Nanobody variants against Spiroplasma holo-[acyl-carrier-protein] synthase

The target is holo-[acyl-carrier-protein] synthase from Spiroplasma, the enzyme that attaches a phosphopantetheine arm to acyl carrier protein.

Target sequence: MKNVGIDIIEINRMQLKPEFIKRYLSQEEWKEFQTLATEFSKKQFLASKWALKEAIYKALPSEHLVFDQINITENEYGQPTVKIKDYQISLSLSHNQTNVVAIAICH

The site is mostly helices and loops, with a mix of charged, polar and hydrophobic side chains. The binder is a nanobody (VHH), numbered sequentially along its chain rather than by an antibody scheme.

Starting sequence: EVQLVESGGGVVQPGGSLRLSCAASGFTLSLPPMYWYRQAAGIERELIASIGSSGFTFYVDSVKGRFTISRDNSENTMYLQMNSLRAEDTGLYYCAREGRIRGPFVINIDYWGQGTLVTVSS

Modelled complex:
């Protein structure tokens, strides 16, 4: 297993202004973000997307990944998924009240 | 080397229109987020519009509906179409490029153009 990325980020530090968010959310992720009701759920969503994309970037260091072109979806089990070229990428995410941790594995 | 060169500024009457251009060299314009800032006399530069790599746009409330940011990747040029200009739009307009996005907490502008002056005379 040669290509692994991991990232951790603090939920409460996430900025809610659109000029910060639109730098790394896809248009589909932006639409989903707008349905969230609470400040905490908004910050947790943002932290999750950032941590996953940073983990993916670290797992694919030779790619010039553009974060707002990465669209993270969920499968039927609620697991995060991503499609980038023909790569086979496994994603996992965990959080507590203060932090999100994400891992990306490119097979 | 990375360079950003603005053009299209000038003097215009209230209600008029201008189209600003930002010619980029030394990088592919479509990859990084690109920005327009403006600076009125005695005031800090303010962000007014941005366009992301996917074409996702953002505008501050004071220009929303009047200004349109766009990008022509074949000419490696970004534009700002400014309509319904007002006296408060007077200022120096900069195009700007963020480098690699290193974190979600701040916008870090790595490259600035020289600016192009827009004067809206009453």
């Amino acid at each position: 297993m040669k290509n692994v990325g991991i990232d951790i980020i603090e939920i409460n530090r996430m900025q809610l202004k659109p000029e910060f968010i639109k730098r790394y959310l896809s248009q589909e992720e932006w639409k989903e973000f707008q349905t969230l009701a609470t400040e905490f759920s908004k910050k947790q969503f943002l932290a999750s997307k950032w941590a996953l994309k940073e983990a993916i970037y670290k797992a694919l260091p030779s790619e010039h990944l553009v974060f707002d072109q990465i669209n993270i979806t969920e499968n039927e089990y609620g697991q995060p998924t991503v499609k980038i070229k023909d790569y086979q990428i496994s994603l996992s995410l965990s959080h507590n009240q203060t932090n999100v941790v994400a891992i990306a594995i490119c097979h | 080397e990375v360079q950003l060169v603005e053009s299209g500024g000038g003097v215009v009457q209230p209600g008029g229109s201008l189209r600003l251009s930002c010619a980029a060299s030394g990088f592919t314009l479509s990859l990084p987020p690109m920005y327009w800032y403006r600076q009125a006399a005695g005031i800090e530069r303010e962000l007014i519009a941005s366009i992301g790599s996917s074409g996702f746009t953002f505008y501050v409330d004071s220009v929303k509906g009047r200004f349109t940011i766009s990008r022509d990747n074949s000419e490696n040029t970004m534009y700002l179409q400014m309509n319904s200009l007002r006296a408060e739009d007077t200022g120096l307009y900069y195009c700007a490029r963020e480098g690699r996005i290193r974190g979600p907490f701040v916008i870090n502008i790595d490259y600035w153009g020289q600016g192009t002056l827009v004067t809206v005379s009453s």

At the start, the binder's CDR2 lies against target residues including Pro18, Lys22, Trp30 and Asp68, while CDR3 covers the target's Met14, Arg23, Trp50, Glu54 and their neighbours. All structures and outcomes here are computed predictions, not laboratory measurements. Each mutant is made from, and compared with, the best design so far, called the template.

1. With F58H in CDR2 and E98S in CDR3, the mutant is expected to be a weaker binder. In the template, Phe58 rests on the target's Pro18 and Glu19, and Glu98 forms a salt bridge with target Arg23. The mutant cannot be placed reliably, so its contacts are unknown. Serine removes a charge and histidine offers a smaller, more polar ring, and either could be responsible.

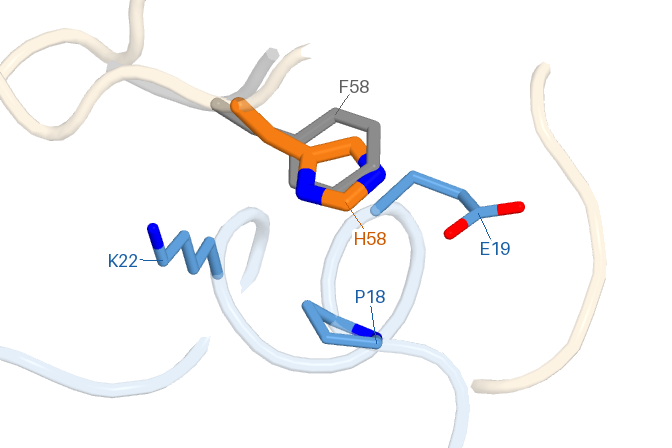
F58H beside target Pro18, Glu19 and Lys22, with the old side chain gray, the new one orange and the target's residues blue. Only one of the repeated predictions is pictured each time, with dashes for its possible hydrogen bonds; a bond that most other predictions lack is treated as absent in the text.

2. R100F, in CDR3, gives a predicted loss. The binder's Arg100 pairs with target Glu54 and both hydrogen-bonds to and lies against target Tyr57. The mutant yields no trustworthy arrangement of the complex. A phenyl ring can supply neither charge nor hydrogen bonds, which suggests that the polar end of arginine matters here.

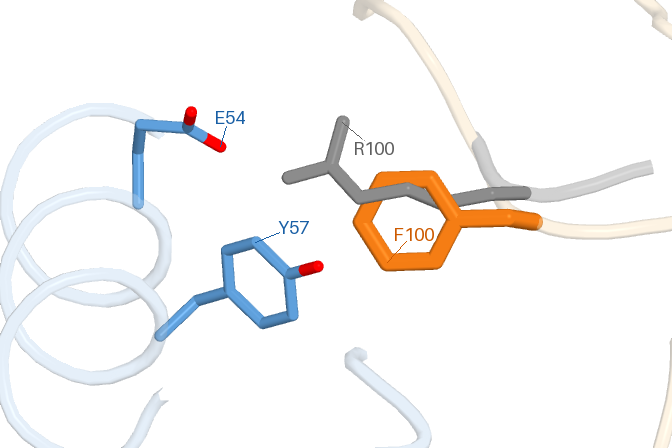
R100F with target Glu54 and Tyr57.

3. G103S changes CDR3, and the modelled interface improves greatly. Glycine and serine make the same backbone hydrogen bond to target Arg23, so the contacts do not explain the gain. One possibility is that serine, having less backbone freedom, steadies the loop in its bound shape. This mutant becomes the template.

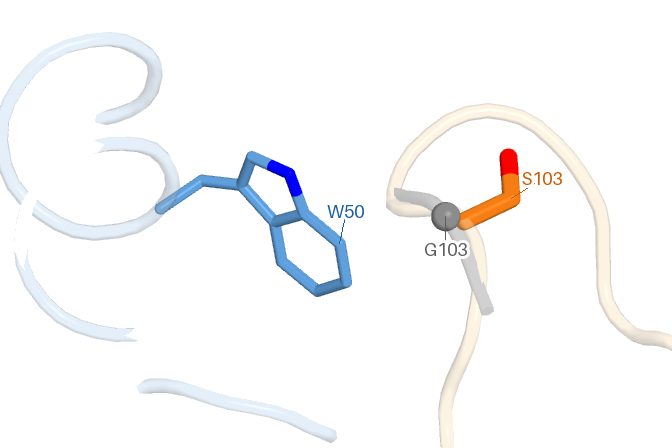
G103S near target Trp50.

4. With I101Y in CDR3, the modelled interaction gets weaker. The binder's Ile101 sits against target Arg23 and Trp50. Tyrosine keeps Trp50, reaches target Phe67 and trades the packing on Arg23 for a hydrogen bond to its backbone. Binder Pro104 also gains a backbone hydrogen bond to Arg23. Despite these additions, the compact aliphatic side chain seems to fit better, and Ile101 stays.

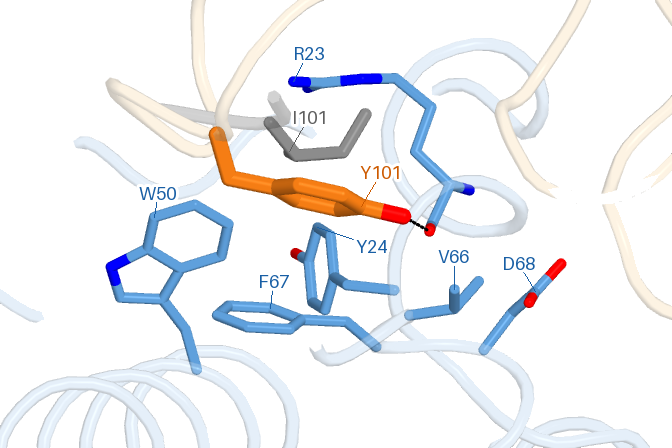
I101Y among target Arg23, Tyr24, Trp50 and Phe67.

5. P33L in CDR1 and E98Q in CDR3 together bring a large predicted loss. The template's Pro33 only grazes target Arg23, the salt-bridge partner of binder Glu98. The mutant's position on the target is too uncertain to read contacts from. Losing the charge pair is a plausible cause, though replacing proline may also alter the shape of CDR1.

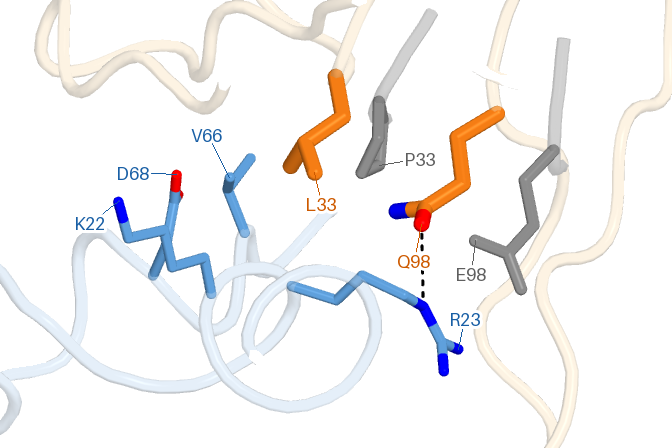
P33L and E98Q with target Lys22, Arg23, Val66 and Asp68.

6. The mutant carrying P32Y in CDR1 and F56L in CDR2 is expected to be a stronger binder. Binder Pro32 has no steady contact, whereas Tyr32 lies against target His64. Leu56 keeps phenylalanine's contacts with target Lys22 and Trp30 and also touches Gln27. Elsewhere, binder Leu31 settles on target Val66, and binder Ser54 on target Asp68. Bringing CDR1 into the interface may be what helps, but the two changes are not tested apart. Both enter the template.

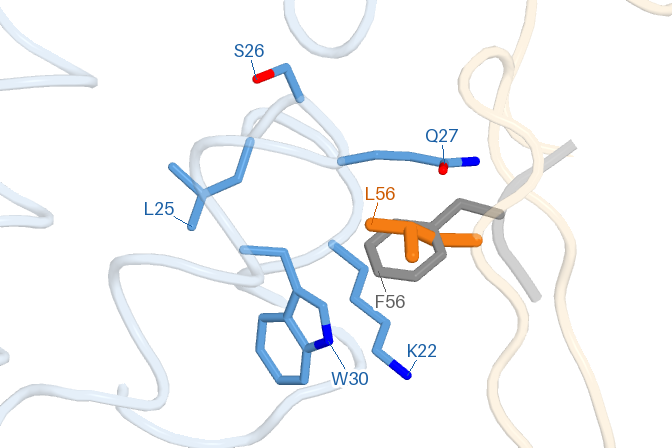
F56L beside target Lys22, Gln27 and Trp30.

7. S53T adds a methyl group in CDR2, and the modelled interface deteriorates. Binder Ser53 makes a backbone hydrogen bond to target Asp68 and touches Gln69. Threonine keeps these, adds hydrogen bonds to both residues and reaches target Val66, while binder Leu31 loses its contact with that valine. The branched side chain may crowd this corner enough to shift CDR1.

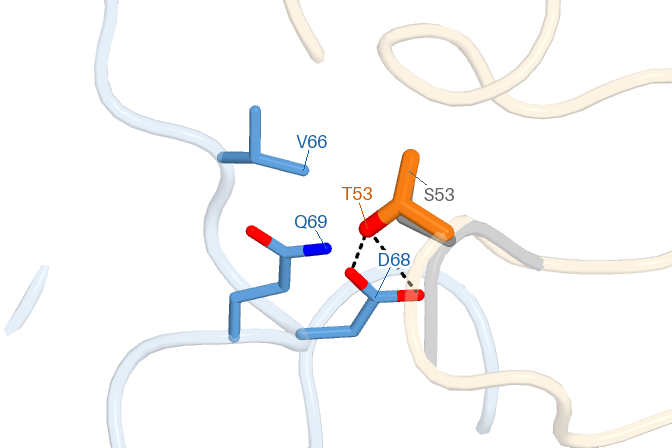
S53T with target Val66, Asp68 and Gln69.

8. With F58Y and E98Q, the modelled interaction gets much weaker. Binder Tyr58 still covers target Pro18 and Glu19 and adds a hydrogen bond to the latter, but Gln98 hardly reaches target Arg23 and the salt bridge is gone. Binder Ile101 picks up target Phe67, while Leu31 leaves target Val66 and Ser54 loses packing and a hydrogen bond with target Asp68. The missing charge is the likeliest cause, as mutants 1 and 5 also lack it, although Glu98 is never changed alone.

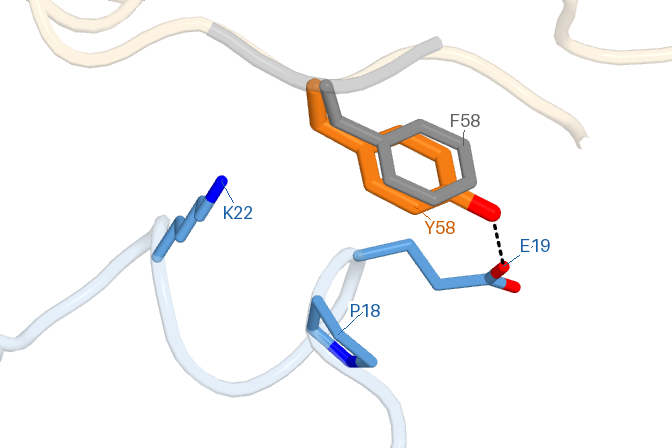
F58Y beside target Pro18, Glu19 and Lys22.

9. L56Q leaves the modelled interface about as good as before. Binder Leu56 touches target Lys22, Gln27 and Trp30. Glutamine keeps only Gln27 of these but hydrogen-bonds to the backbone of target Leu25, and binder Leu31 gains a backbone hydrogen bond to target His64. The polar contacts appear to offset the lost packing. The template keeps Leu56.

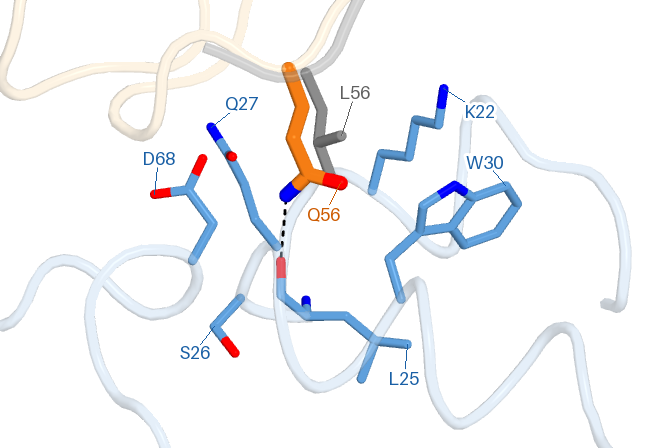
L56Q among target Lys22, Leu25, Gln27 and Trp30.

10. R102T and F105N, both in CDR3, give a predicted gain. Binder position 102 only brushes target Trp50 with either side chain. Phe105 lies on the target's Ile9, Arg13 and Met14, whereas Asn105 hydrogen-bonds to the backbone of target Arg13 and Gln15 and rests against Gln15. Binder Pro104 gains a backbone hydrogen bond to target Arg23, and binder Ser54 loses a hydrogen bond to target Asp68. A small amide plausibly suits this stretch of accessible backbone, though this mutant alone cannot divide the credit. Both changes are carried forward.

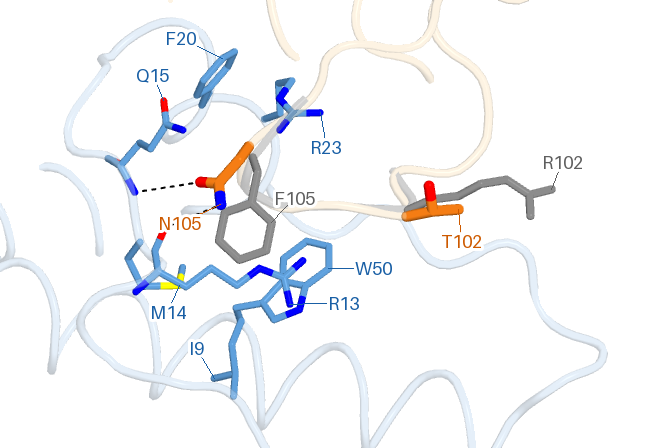
F105N and R102T with target Ile9, Arg13, Met14, Gln15 and Trp50.

11. With P104M in CDR3, the mutant is expected to be a much weaker binder. The binder's Pro104 nestles among target Ile9, Met14, Tyr24 and Trp50. Methionine loses Ile9 but keeps the rest, along with the backbone hydrogen bond to target Arg23, and binder Ser53 and Ser54 gain hydrogen bonds to target Asp68. So modest a shift in contacts hardly accounts for the result. Proline's ring probably sets the loop's shape as well as fitting this hydrophobic patch.

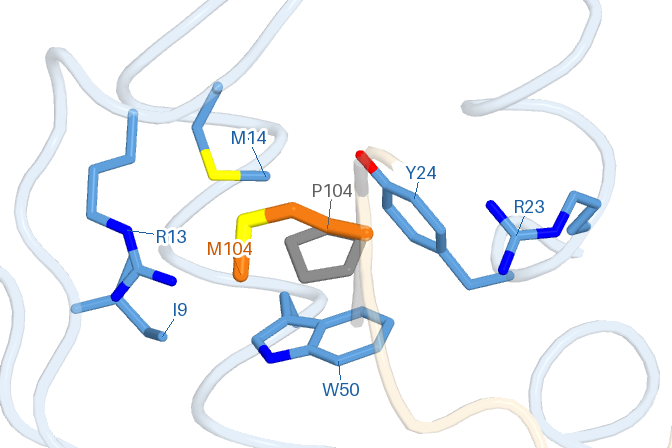
P104M among target Ile9, Met14, Tyr24 and Trp50.

12. I101F and V106L enlarge two CDR3 side chains, and the modelled interface deteriorates. Binder Phe101 keeps target Arg23 and Trp50 and adds Tyr24 and Phe67, while Leu106 retains valine's backbone hydrogen bond to Arg23. Binder Ser53 and Ser54 gain hydrogen bonds to target Asp68 and Glu98 packs against target Arg23, but Leu31 comes off target Val66. Together with I101Y, this suggests that an aromatic ring is a poor fit at 101, although V106L may contribute.

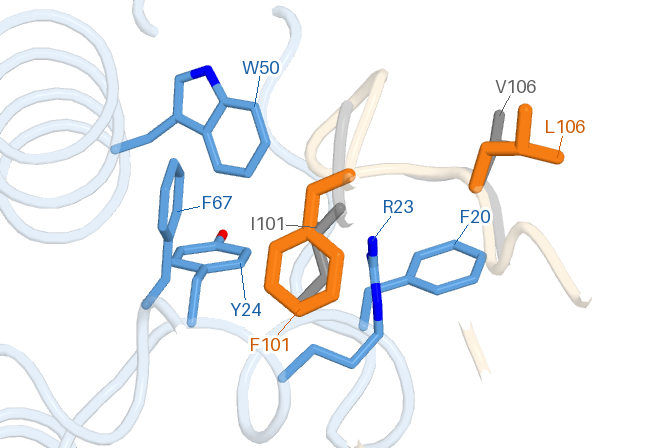
I101F and V106L with target Phe20, Arg23, Tyr24, Trp50 and Phe67.

13. R100Y with I107L, both in CDR3, produces a large predicted loss. Binder Tyr100 still leans on target Tyr57 but lacks arginine's hydrogen bond to it and the salt bridge to target Glu54. Leu107 keeps isoleucine's contacts with target Phe20 and Arg23 and loses Glu19. New contacts from binder Ser53 to target Asp68 and from binder Glu98 to target Arg23 do not compensate. As with R100F, the lost polar contacts are a likely cause, with I107L perhaps adding to the cost.

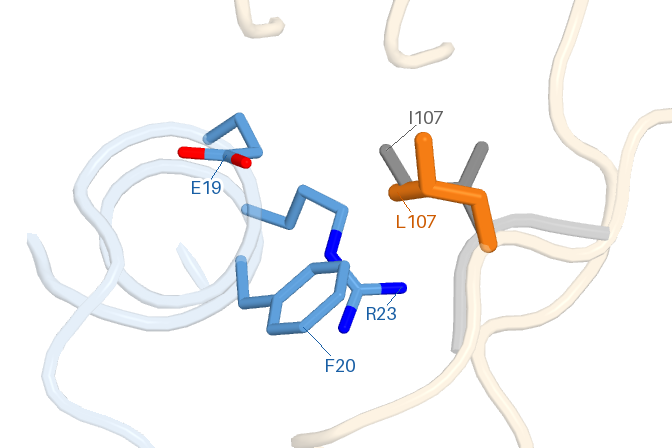
I107L beside target Glu19, Phe20 and Arg23.

14. With N105D and I107W, the modelled interaction gets weaker. Binder Asp105 forms a salt bridge with target Arg13 and touches Gln15, but gives up asparagine's hydrogen bonds to their backbone. Trp107 meets the same target residues as isoleucine. Binder Ser53 and Ser103 gain hydrogen bonds to target Asp68 and Arg13, respectively, and Leu31 loses target Val66. Aspartate's inability to donate a hydrogen bond could be the problem, as could tryptophan's bulk.

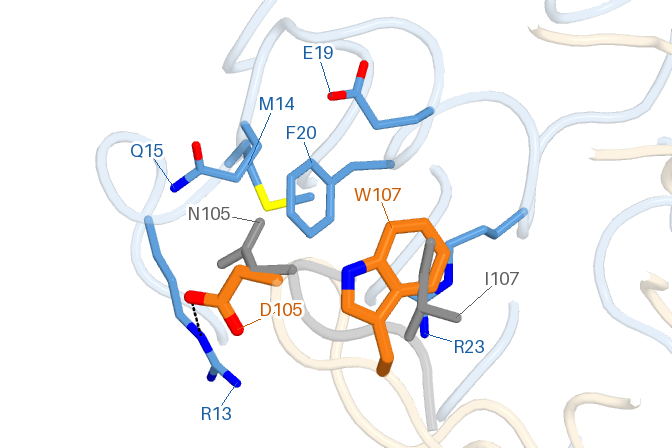
N105D and I107W with target Arg13, Gln15, Glu19, Phe20 and Arg23.

15. S53D and F58Y both alter CDR2, and the modelled interface deteriorates sharply. Binder Asp53 keeps the backbone hydrogen bond to target Asp68, loses the one to Gln69, and puts its negative charge close to that of Asp68. Like threonine, it touches target Val66 while binder Leu31 loses that contact. Tyr58 covers target Pro18 and Glu19 as phenylalanine does. Repulsion and crowding at 53 are a reasonable explanation, but F58Y also appears in mutant 8 and cannot be cleared.

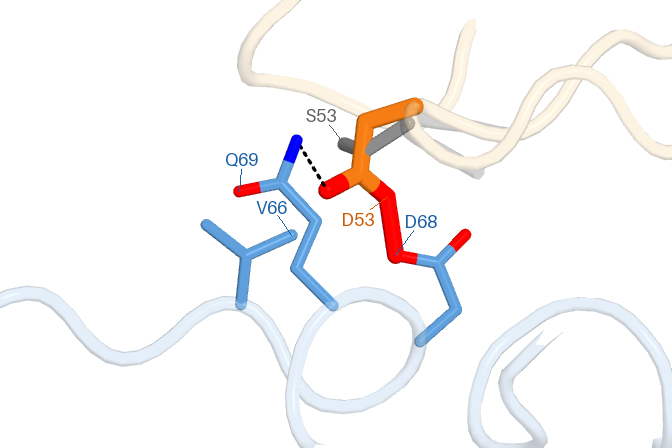
S53D with target Val66, Asp68 and Gln69.

16. L56M and T102R bring no clear predicted gain or loss. Binder Met56 touches target Lys22, Gln27 and Trp30 just as leucine does, and Arg102, like threonine, only skims target Trp50. Since restoring arginine seems to cost little, F105N is the more probable source of the gain in mutant 10. The template is unchanged.

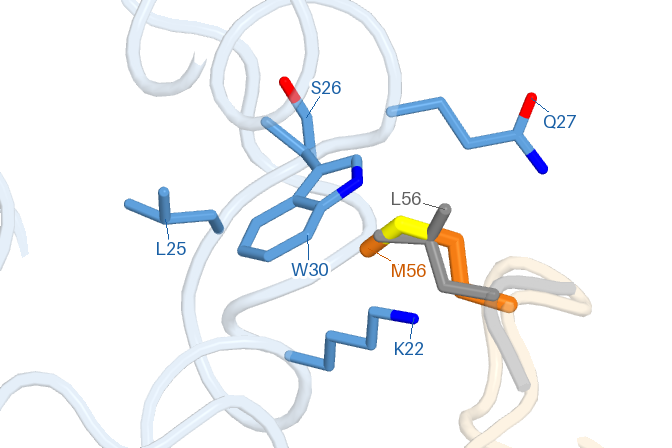
L56M beside target Lys22, Gln27 and Trp30.

17. S54R, in CDR2, is expected to make a weaker binder. Binder Ser54 makes backbone hydrogen bonds to target Gln27 and Asp68 and sits against Asp68. Arginine keeps the bond to Gln27 and lies along target Asp68 and Gln69, but loses the backbone bond to Asp68 and forms no salt bridge in return. Binder Ser53 gains hydrogen bonds to those two residues. A small side chain at 54 may let the CDR2 backbone seat better.

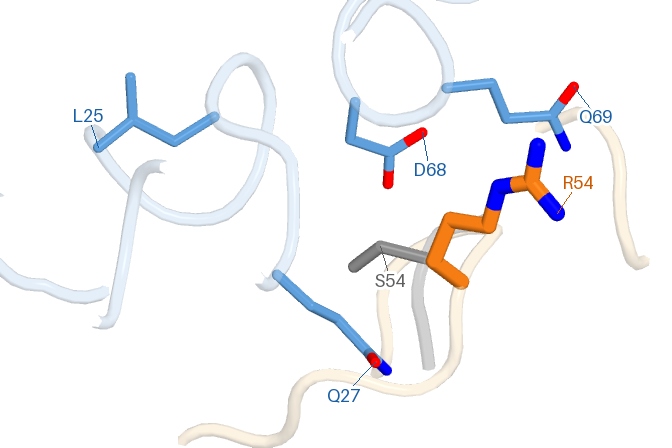
S54R among target Leu25, Gln27, Asp68 and Gln69.

The best design of the series is mutant 10, which carries P32Y, F56L, R102T, G103S and F105N. Its interface is predicted with confidence, and it is expected to be a much stronger binder than the starting design.

Final sequence: EVQLVESGGGVVQPGGSLRLSCAASGFTLSLYPMYWYRQAAGIERELIASIGSSGLTFYVDSVKGRFTISRDNSENTMYLQMNSLRAEDTGLYYCAREGRITSPNVINIDYWGQGTLVTVSS

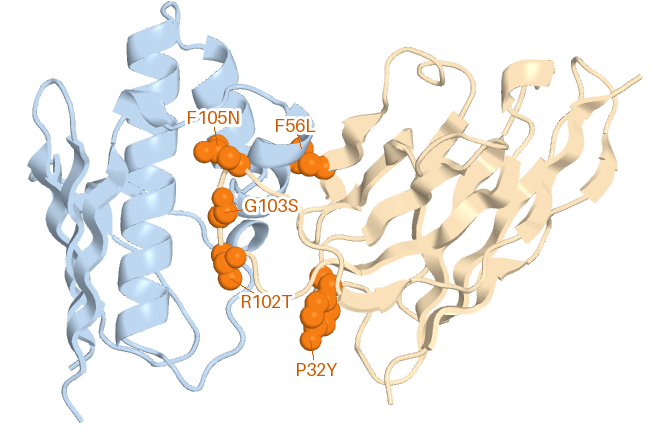
The whole final complex, with the target pale blue, the binder pale orange and the side chains that differ from the start as orange spheres.

The predictions favor a binder whose CDR3 surrounds target Arg23, with a salt bridge from Glu98, packing from Ile101 and Ile107, and backbone hydrogen bonds from Ser103, Pro104 and Val106. They prefer arginine at 100 for the target's Glu54 and Tyr57, serine over glycine at 103, and proline at 104 for the hydrophobic patch around target Trp50. At 105 they appear to favor a neutral amide that bonds to the target's backbone.

Outside CDR3, they favor small serines at 53 and 54 beside target Asp68, and probably Leu31 and Tyr32 against target Val66 and His64. Phenylalanine remains the safest choice at 58, though it is only replaced alongside other changes. Position 56 accepts leucine, methionine or glutamine, and 102 accepts threonine or arginine.

The predictions argue against removing the charges at 98 and 100, placing aromatic rings at 101, putting a flexible methionine at 104, enlarging 53 or 54, and setting an acid next to target Asp68. Several mutants add contacts and still give a predicted loss, so preserving the charge pairs and the close fit of the loops appears to matter more than adding bulk.